# Reading a nanobody interface, substitution by substitution

The starting design is a nanobody (VHH) that rests all three CDR loops against S-adenosylhomocysteine hydrolase from Pseudomonadota. The target sequence may represent one domain of the enzyme.

Target: MKLEDRMSRSIKQRAGVVVLRSDFADMASDSQIGRVLARFVDDGMLVRVSKGAFAKTRINKFTGRPSPAGTLEAIAAELFRKLKISVEPSALVAEYNNGKSTQIPMGATVNTGRRRITRKVIVGSSTLMYEKDLRRTEV

Starting nanobody: QLQLVESGGGLVQAGGSMRLSCAASGSVSYAVFGWHRQAPGKQRELVAAILGDETNYDDSVKGRFTISRDNTKNTVYLQMNSLKVEDTAVYYCARYKSVNSPFSYWGQGTQVTVSS

The predicted pose of the binder on its target:
Amino acid sequence: MKLEDRMSRSIKQRAGVVVLRSDFADMASDSQIGRVLARFVDDGMLVRVSKGAFAKTRINKFTGRPSPAGTLEAIAAELFRKLKISVEPSALVAEYNNGKSTQIPMGATVNTGRRRITRKVIVGSSTLMYEKDLRRTEV
Amino acid sequence: QLQLVESGGGLVQAGGSMRLSCAASGSVSYAVFGWHRQAPGKQRELVAAILGDETNYDDSVKGRFTISRDNTKNTVYLQMNSLKVEDTAVYYCARYKSVNSPFSYWGQGTQVTVSS
Repeated sequence: MKLEDRMSRSIKQRAGVVVLRSDFADMASDSQIGRVLARFVDDGMLVRVSKGAFAKTRINKFTGRPSPAGTLEAIAAELFRKLKISVEPSALVAEYNNGKSTQIPMGATVNTGRRRITRKVIVGSSTLMYEKDLRRTEV
Repeated sequence: QLQLVESGGGLVQAGGSMRLSCAASGSVSYAVFGWHRQAPGKQRELVAAILGDETNYDDSVKGRFTISRDNTKNTVYLQMNSLKVEDTAVYYCARYKSVNSPFSYWGQGTQVTVSS
């Protein structure tokens, strides 16, 4: 079975939307895996969302074109879970969830606490934003 | 350079069936392919699309049309049953590029004429 067929079958069988380059590390060399993933992106089967990270696509029912199979928020949450990076809801989301605000949160922002996270995460035209823990002492 | 060639169109009586074929010069396994149609005086509209095992249909053709593919022949099909006069159009095969690209590959189209 060709490497691309093995990788495609693995992607189809996985739960969730996020696919990491490292998910295929036992199948072939890094360069071979990279070429297949680039082909899947070019074909529209995957979309690149971050360094070494991809999302599955789905059919846009109006245009027929491929689109990311999840929102920025959902994809980012799944990505950070797979990378074992702890993040918290933004202050606005926390206030909404606690009933302290009726303003529905717009955009995707995560609280990084004391961590410095610089990873760029893009889904479609939307970019993940970061905020730091508000309890942090300023100098 | 990807080439798409439609075939199988023609004249058919209402209530009849027809199968369109779209032969691709490359693999059909991993990309999104679609059938669109354009009736005289109307805008081109999506009829059906396929990505892997996922399919999508316009409401006007659900239950009558079936999109499928044969990966060994690099061919995408549209099986059209219970044809109506309203299905008369030029049918185009399309292959879409990556999520971030505005470009698609299109065939030249095949005429389907449904007579009452």

Numbering runs sequentially along each chain and follows no antibody scheme. In CDR1, Y30 lies against the target's E4, S8, F40, D43 and M45, a mostly helical patch. In CDR2, A49, L51, E54 and N56 gather around a target strand at I59. In CDR3, R95 and S98 meet target D43 and D42, while Y96 and V99 lie along the target's G64 to P68 stretch.

All structures and binding effects here are computed, and none has been tested by experiment. Each round modifies the incumbent, the best design so far, and is compared with it.

## Round 1

What does Y96W, a larger ring in CDR3, do?

Result: Predicted affinity is lower, and the incumbent stays. Tryptophan keeps tyrosine's packing against target G64, R65 and P66 and adds a hydrogen bond to the G64 backbone. However, binder S104 loses its hydrogen bond to target R65, so accommodating the ring may cost more than it gains.

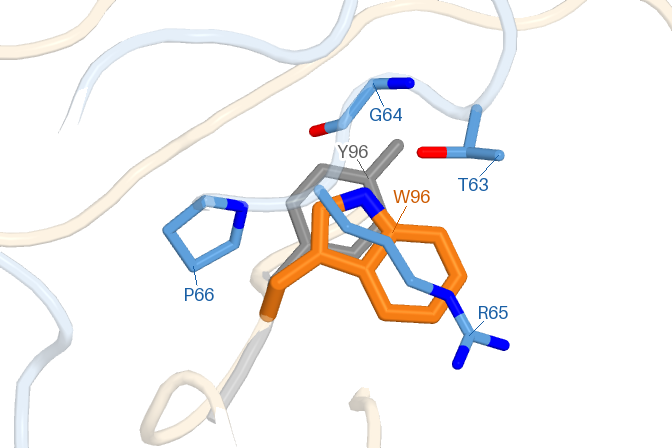
Y96W beside target T63, G64, R65 and P66, with the old side chain gray, the new one orange and target residues blue. Throughout, dashed lines are the polar contacts of just the one model drawn; the text goes by what most predictions agree on, which may be fewer bonds.

## Round 2

How does Y30F+S101N, spanning CDR1 and CDR3, fare?

Result: It comes out ahead in the prediction and becomes the incumbent. F30 gives up tyrosine's hydrogen bond to target D5 but keeps the ring's packing, suggesting that the hydroxyl is dispensable. N101 retains a backbone hydrogen bond to target R65, and binder P102 gains one. Neither substitution can be credited alone.

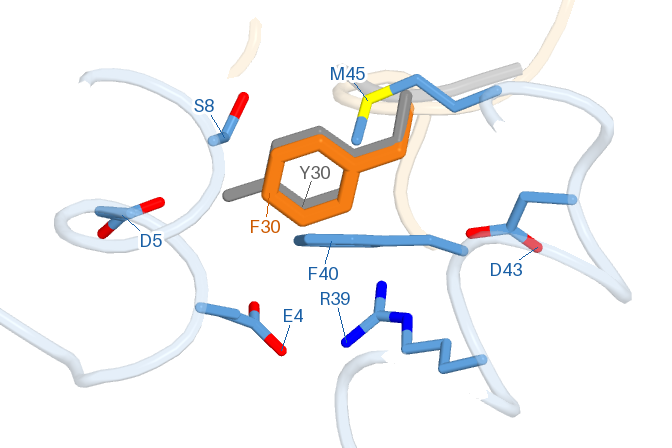
Y30F among target E4, D5, S8, F40, D43 and M45.

## Round 3

What happens with Y96T+P102Q in CDR3?

Result: The pair falls far behind in the prediction and is dropped. Y96 had covered target G64 to P66, and the P102 backbone had bonded to target R65. The variant cannot be placed reliably. Losing both a broad ring and proline's rigidity may unsettle the loop.

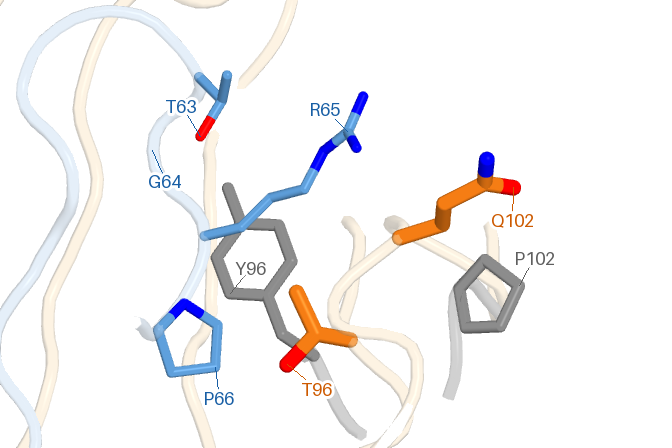
Y96T+P102Q near target T63, G64, R65 and P66.

## Round 4

Where does R95L+V99Y, also in CDR3, leave the design?

Result: Predicted affinity is lower, so neither is kept. Leucine cannot form arginine's salt bridge to target D43, although binder K97 picks one up. Y99 reaches target G124 but leaves target P66. Either the rearranged charge pairing or the added bulk could be responsible.

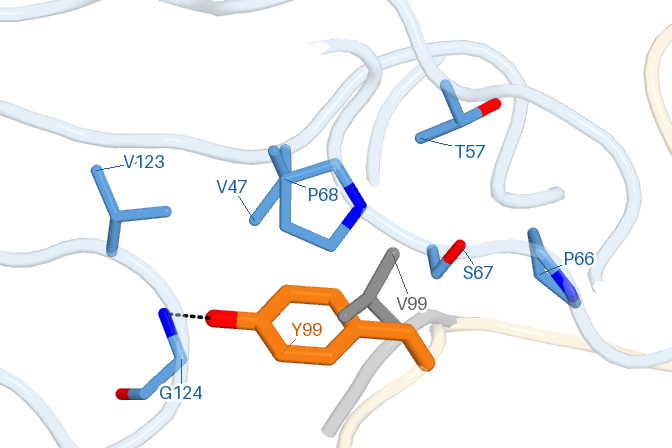
V99Y beside target V47, P66, S67, P68 and G124.

## Round 5

What follows from N56S+K97L, in CDR2 and CDR3?

Result: Predicted affinity is about the same, and the incumbent stands. The shorter S56 still meets target I59 but no longer K61, and binder L51 loses contact with target M45. Position 97 only grazes the target as either lysine or leucine, which may explain its tolerance.

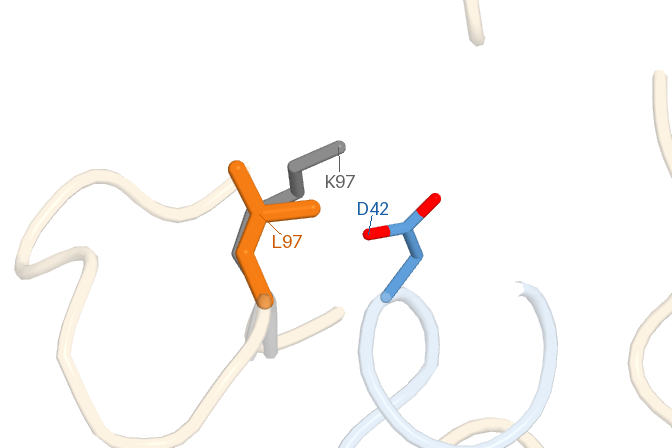
K97L near target D42.

## Round 6

What does adding a hydroxyl to CDR1 through V32T do?

Result: Predicted affinity is higher, and T32 is carried forward. Threonine has nearly valine's shape and likewise rests against target P66, while binder L51 loses contact with target M45. These contacts do not explain the gain.

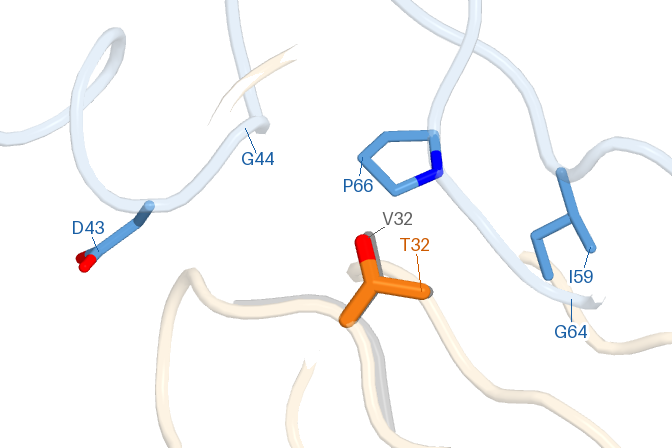
V32T with target D43, G44, I59, G64 and P66.

## Round 7

How does the design respond to A49T+R95N, in CDR2 and CDR3?

Result: It comes out far behind in the prediction, and both are discarded. No dependable binding arrangement emerges. Threonine may crowd the spot where the small A49 met target I59, and neutral asparagine cannot reproduce the salt bridge from R95 to target D43.

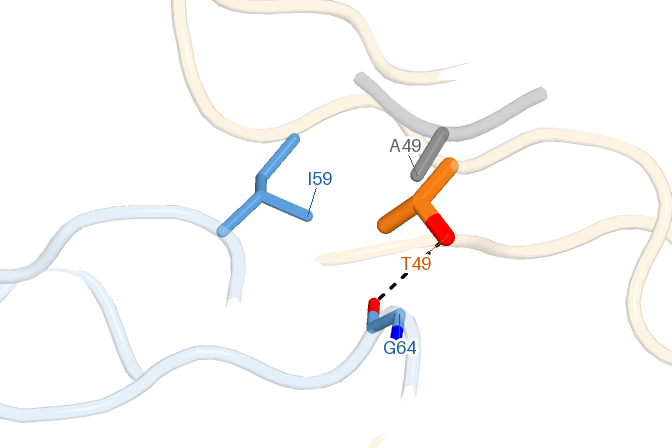
A49T beside target I59 and G64.

## Round 8

What if F30G+V99A trims side chains in CDR1 and CDR3?

Result: Predicted affinity is far lower, and the incumbent remains. Where F30 covered the helical patch, glycine merely brushes target D43. A99 keeps target V47 and S67 but loses P66 and P68. The nanobody shifts, and its S98 loses both packing and a backbone hydrogen bond with target D42. The deleted nonpolar surface probably helped hold it in place.

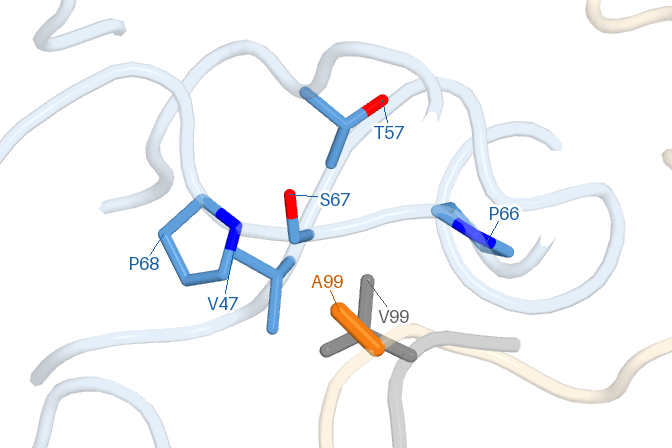
V99A among target V47, P66, S67 and P68.

## Round 9

What if A31Y+V99M enlarges side chains in those loops?

Result: This variant lands far behind in the prediction and is set aside. A31 had touched target D43, and V99 had fitted against target V47 and P66 to P68. Crowding is plausible, but the new complex is too uncertain to show it.

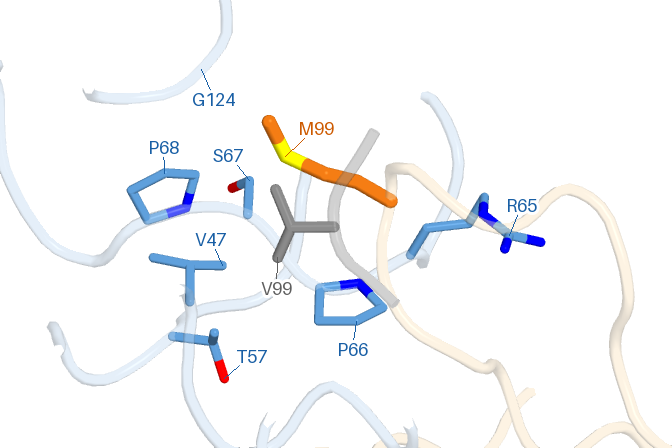
V99M near target V47, P66, S67 and P68.

## Round 10

What comes of L51H+V99L, in CDR2 and CDR3?

Result: Predicted affinity is much lower, so the incumbent holds. H51 keeps leucine's packing along target T57 to I59 and adds hydrogen bonds to T57. Yet L99 loses target V47 and P66, binder S98 leaves target D42, and binder Y96 loses a hydrogen bond to the target's T63 backbone. The new bonds apparently fail to offset a disturbed CDR3.

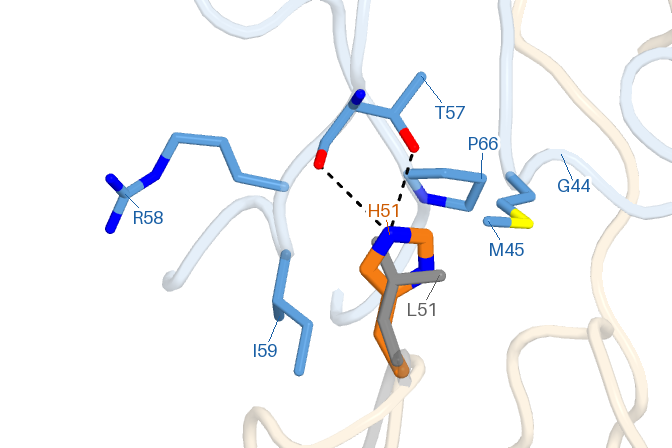
L51H beside target T57, R58 and I59.

## Round 11

What does lengthening a CDR2 acid with D53E do?

Result: The prediction is essentially level, and D53 stays. Both side chains make only glancing contact with target K12 here. Keeping the same charge at the edge of the interface seems to change little.

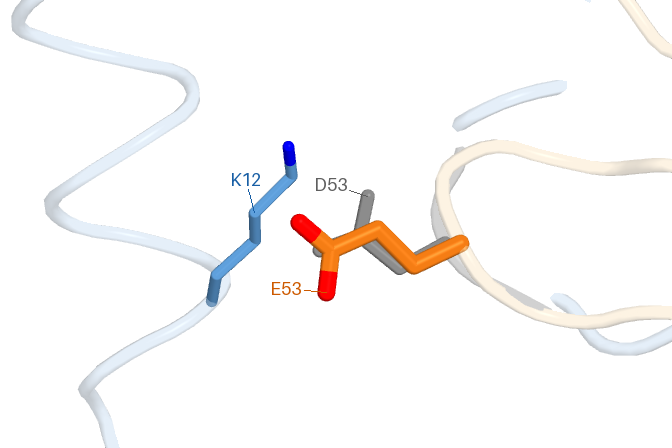
D53E near target K12.

## Round 12

How does F30H+K97Y, in CDR1 and CDR3, compare?

Result: It comes out behind in the prediction and is not retained. H30 hydrogen-bonds to target E4 but loses packing against target S8, R39 and D43. Y97, like lysine, scarcely reaches the target. The smaller, more polar ring at 30 is the likelier cause, though it is not tested alone.

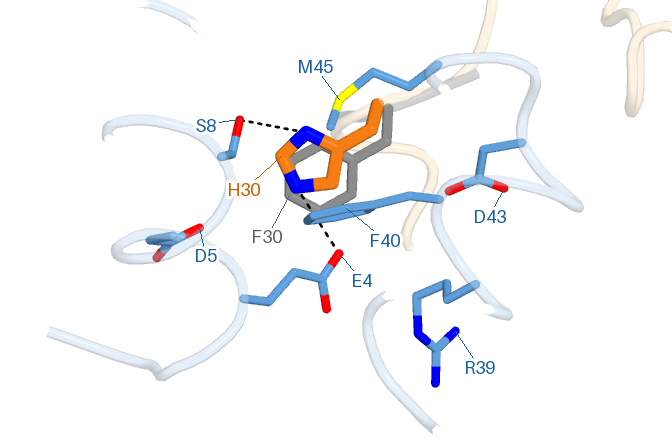
F30H among target E4, S8, R39, F40, D43 and M45.

## Round 13

What happens when L51E puts a new charge in CDR2?

Result: Predicted affinity is far lower, and leucine stays. L51 had lain along target T57, R58 and I59, whereas the variant finds no reliable placement. Histidine preserved that packing in round 10, so the cost of burying a negative charge is a reasonable explanation.

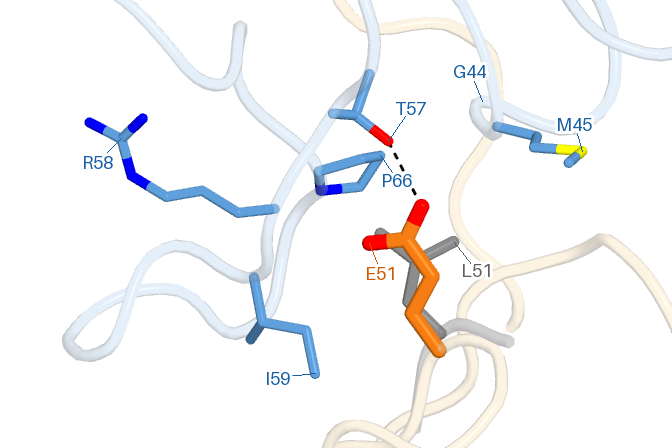
L51E with target M45, T57, R58 and I59.

## Round 14

What is the effect of Y96F+S98L in CDR3?

Result: The design ends up far behind in the prediction, and neither is kept. Lacking the hydroxyl, F96 loses the hydrogen bond to target T63, along with packing against P66. L98 loses serine's backbone bond and packing with target D42, and binder V99 slips off target V47 and P68. The loop's contacts appear to depend on one another.

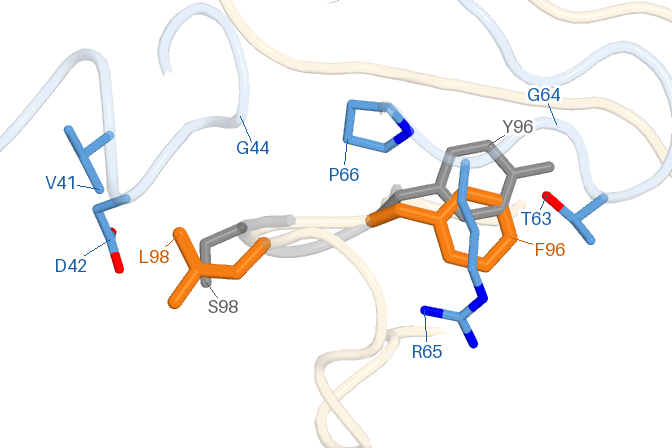
Y96F+S98L near target V41, D42 and T63 to P66.

## Round 15

How does E54R, a charge reversal in CDR2, play out?

Result: Predicted affinity is lower, so E54 remains. Glutamate had packed against target R58 and I59 and hydrogen-bonded to the I59 backbone. Arginine trades all this for a bond to the target's T57 backbone, perhaps because the positive R58 repels it.

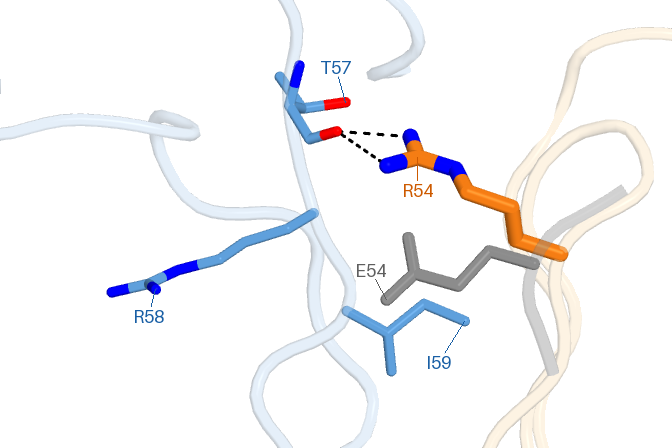
E54R beside target T57, R58 and I59.

## Round 16

What does replacing a CDR3 proline through P102K do?

Result: Predicted affinity is roughly unchanged, and proline is retained. K102 loses the backbone bond to target R65. Binder T32 gains hydrogen bonds to target D43 as binder F30 loses contact with it, and binder L51 exchanges target T57 and R58 for P66. The gains and losses may cancel.

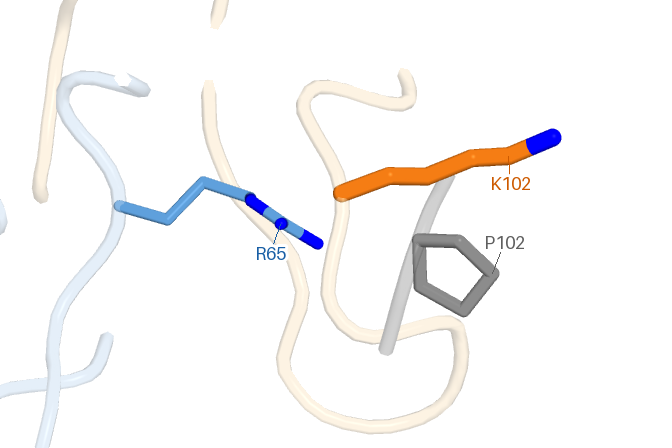
P102K near target R65.

## Round 17

Where does F33V+G52L, in CDR1 and CDR2, take the design?

Result: It comes out ahead in the prediction and becomes the incumbent. Position 33 makes no lasting target contact before or after. L52 packs against target K12 and M45, where glycine had no stable contact. Leucine suits methionine and the hydrocarbon stem of lysine, making this the likely benefit, although V33 could contribute indirectly.

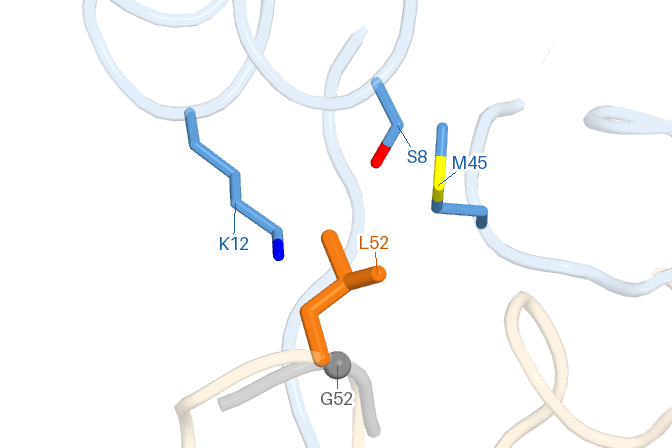
G52L beside target S8, K12 and M45.

## Round 18

How does F30K+R95V, in CDR1 and CDR3, fare?

Result: Predicted affinity is lower, and the incumbent stands. K30 forms a salt bridge with target E4 and keeps much of the ring's packing, but loses target S8. V95 gives up the salt bridge to target D43, and binder N101 and S104 lose their hydrogen bonds to target R65. The new charge pair seems insufficient compensation.

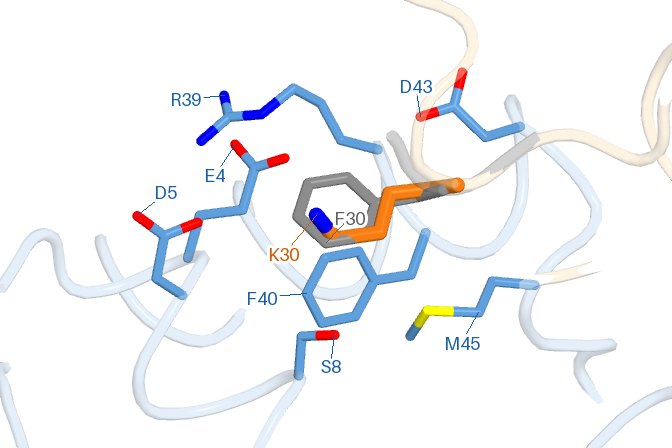
F30K among target E4, S8, F40, D43 and M45.

## What this target wants from a binder

The best design overall is that of round 17. It carries Y30F+V32T+F33V+G52L+S101N, has a confidently modeled interface, and has far higher predicted affinity than the start.

Final nanobody: QLQLVESGGGLVQAGGSMRLSCAASGSVSFATVGWHRQAPGKQRELVAAILLDETNYDDSVKGRFTISRDNTKNTVYLQMNSLKVEDTAVYYCARYKSVNNPFSYWGQGTQVTVSS

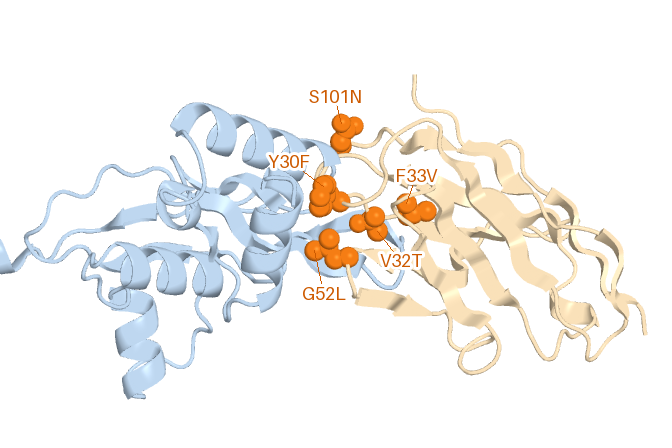
The whole final complex, with the target pale blue, the binder pale orange and side chains that differ from the start as orange spheres.

In CDR1, the predictions favor a nonpolar ring at 30 against target F40 and M45, and threonine over valine at 32. In CDR2, they favor leucine at 51 along the target's T57 to I59 strand, glutamate at 54 beside target R58, and probably leucine at 52 to reach target K12 and M45.

In CDR3, the favored designs keep arginine at 95 for target D43, tyrosine at 96 for target T63 to P66, and serine at 98 with its backbone bonded to target D42. Compact valine at 99 fits against target V47 and P66 to P68, while binder positions 101, 102 and 104 hydrogen-bond to target R65. Every replacement at 95, 98 or 99 comes with another substitution, so those preferences are less certain individually. Binder positions 53, 56, 97 and 102 tolerate at least some change.

The predictions argue against a negative charge at binder position 51, arginine at 54 and tryptophan at 96. More tentatively, they disfavor removing the ring at 30, enlarging the alanines at 31 and 49, or resizing 99. Across these rounds, a new hydrogen bond or salt bridge repeatedly fails to raise predicted affinity when established contacts are lost along the way.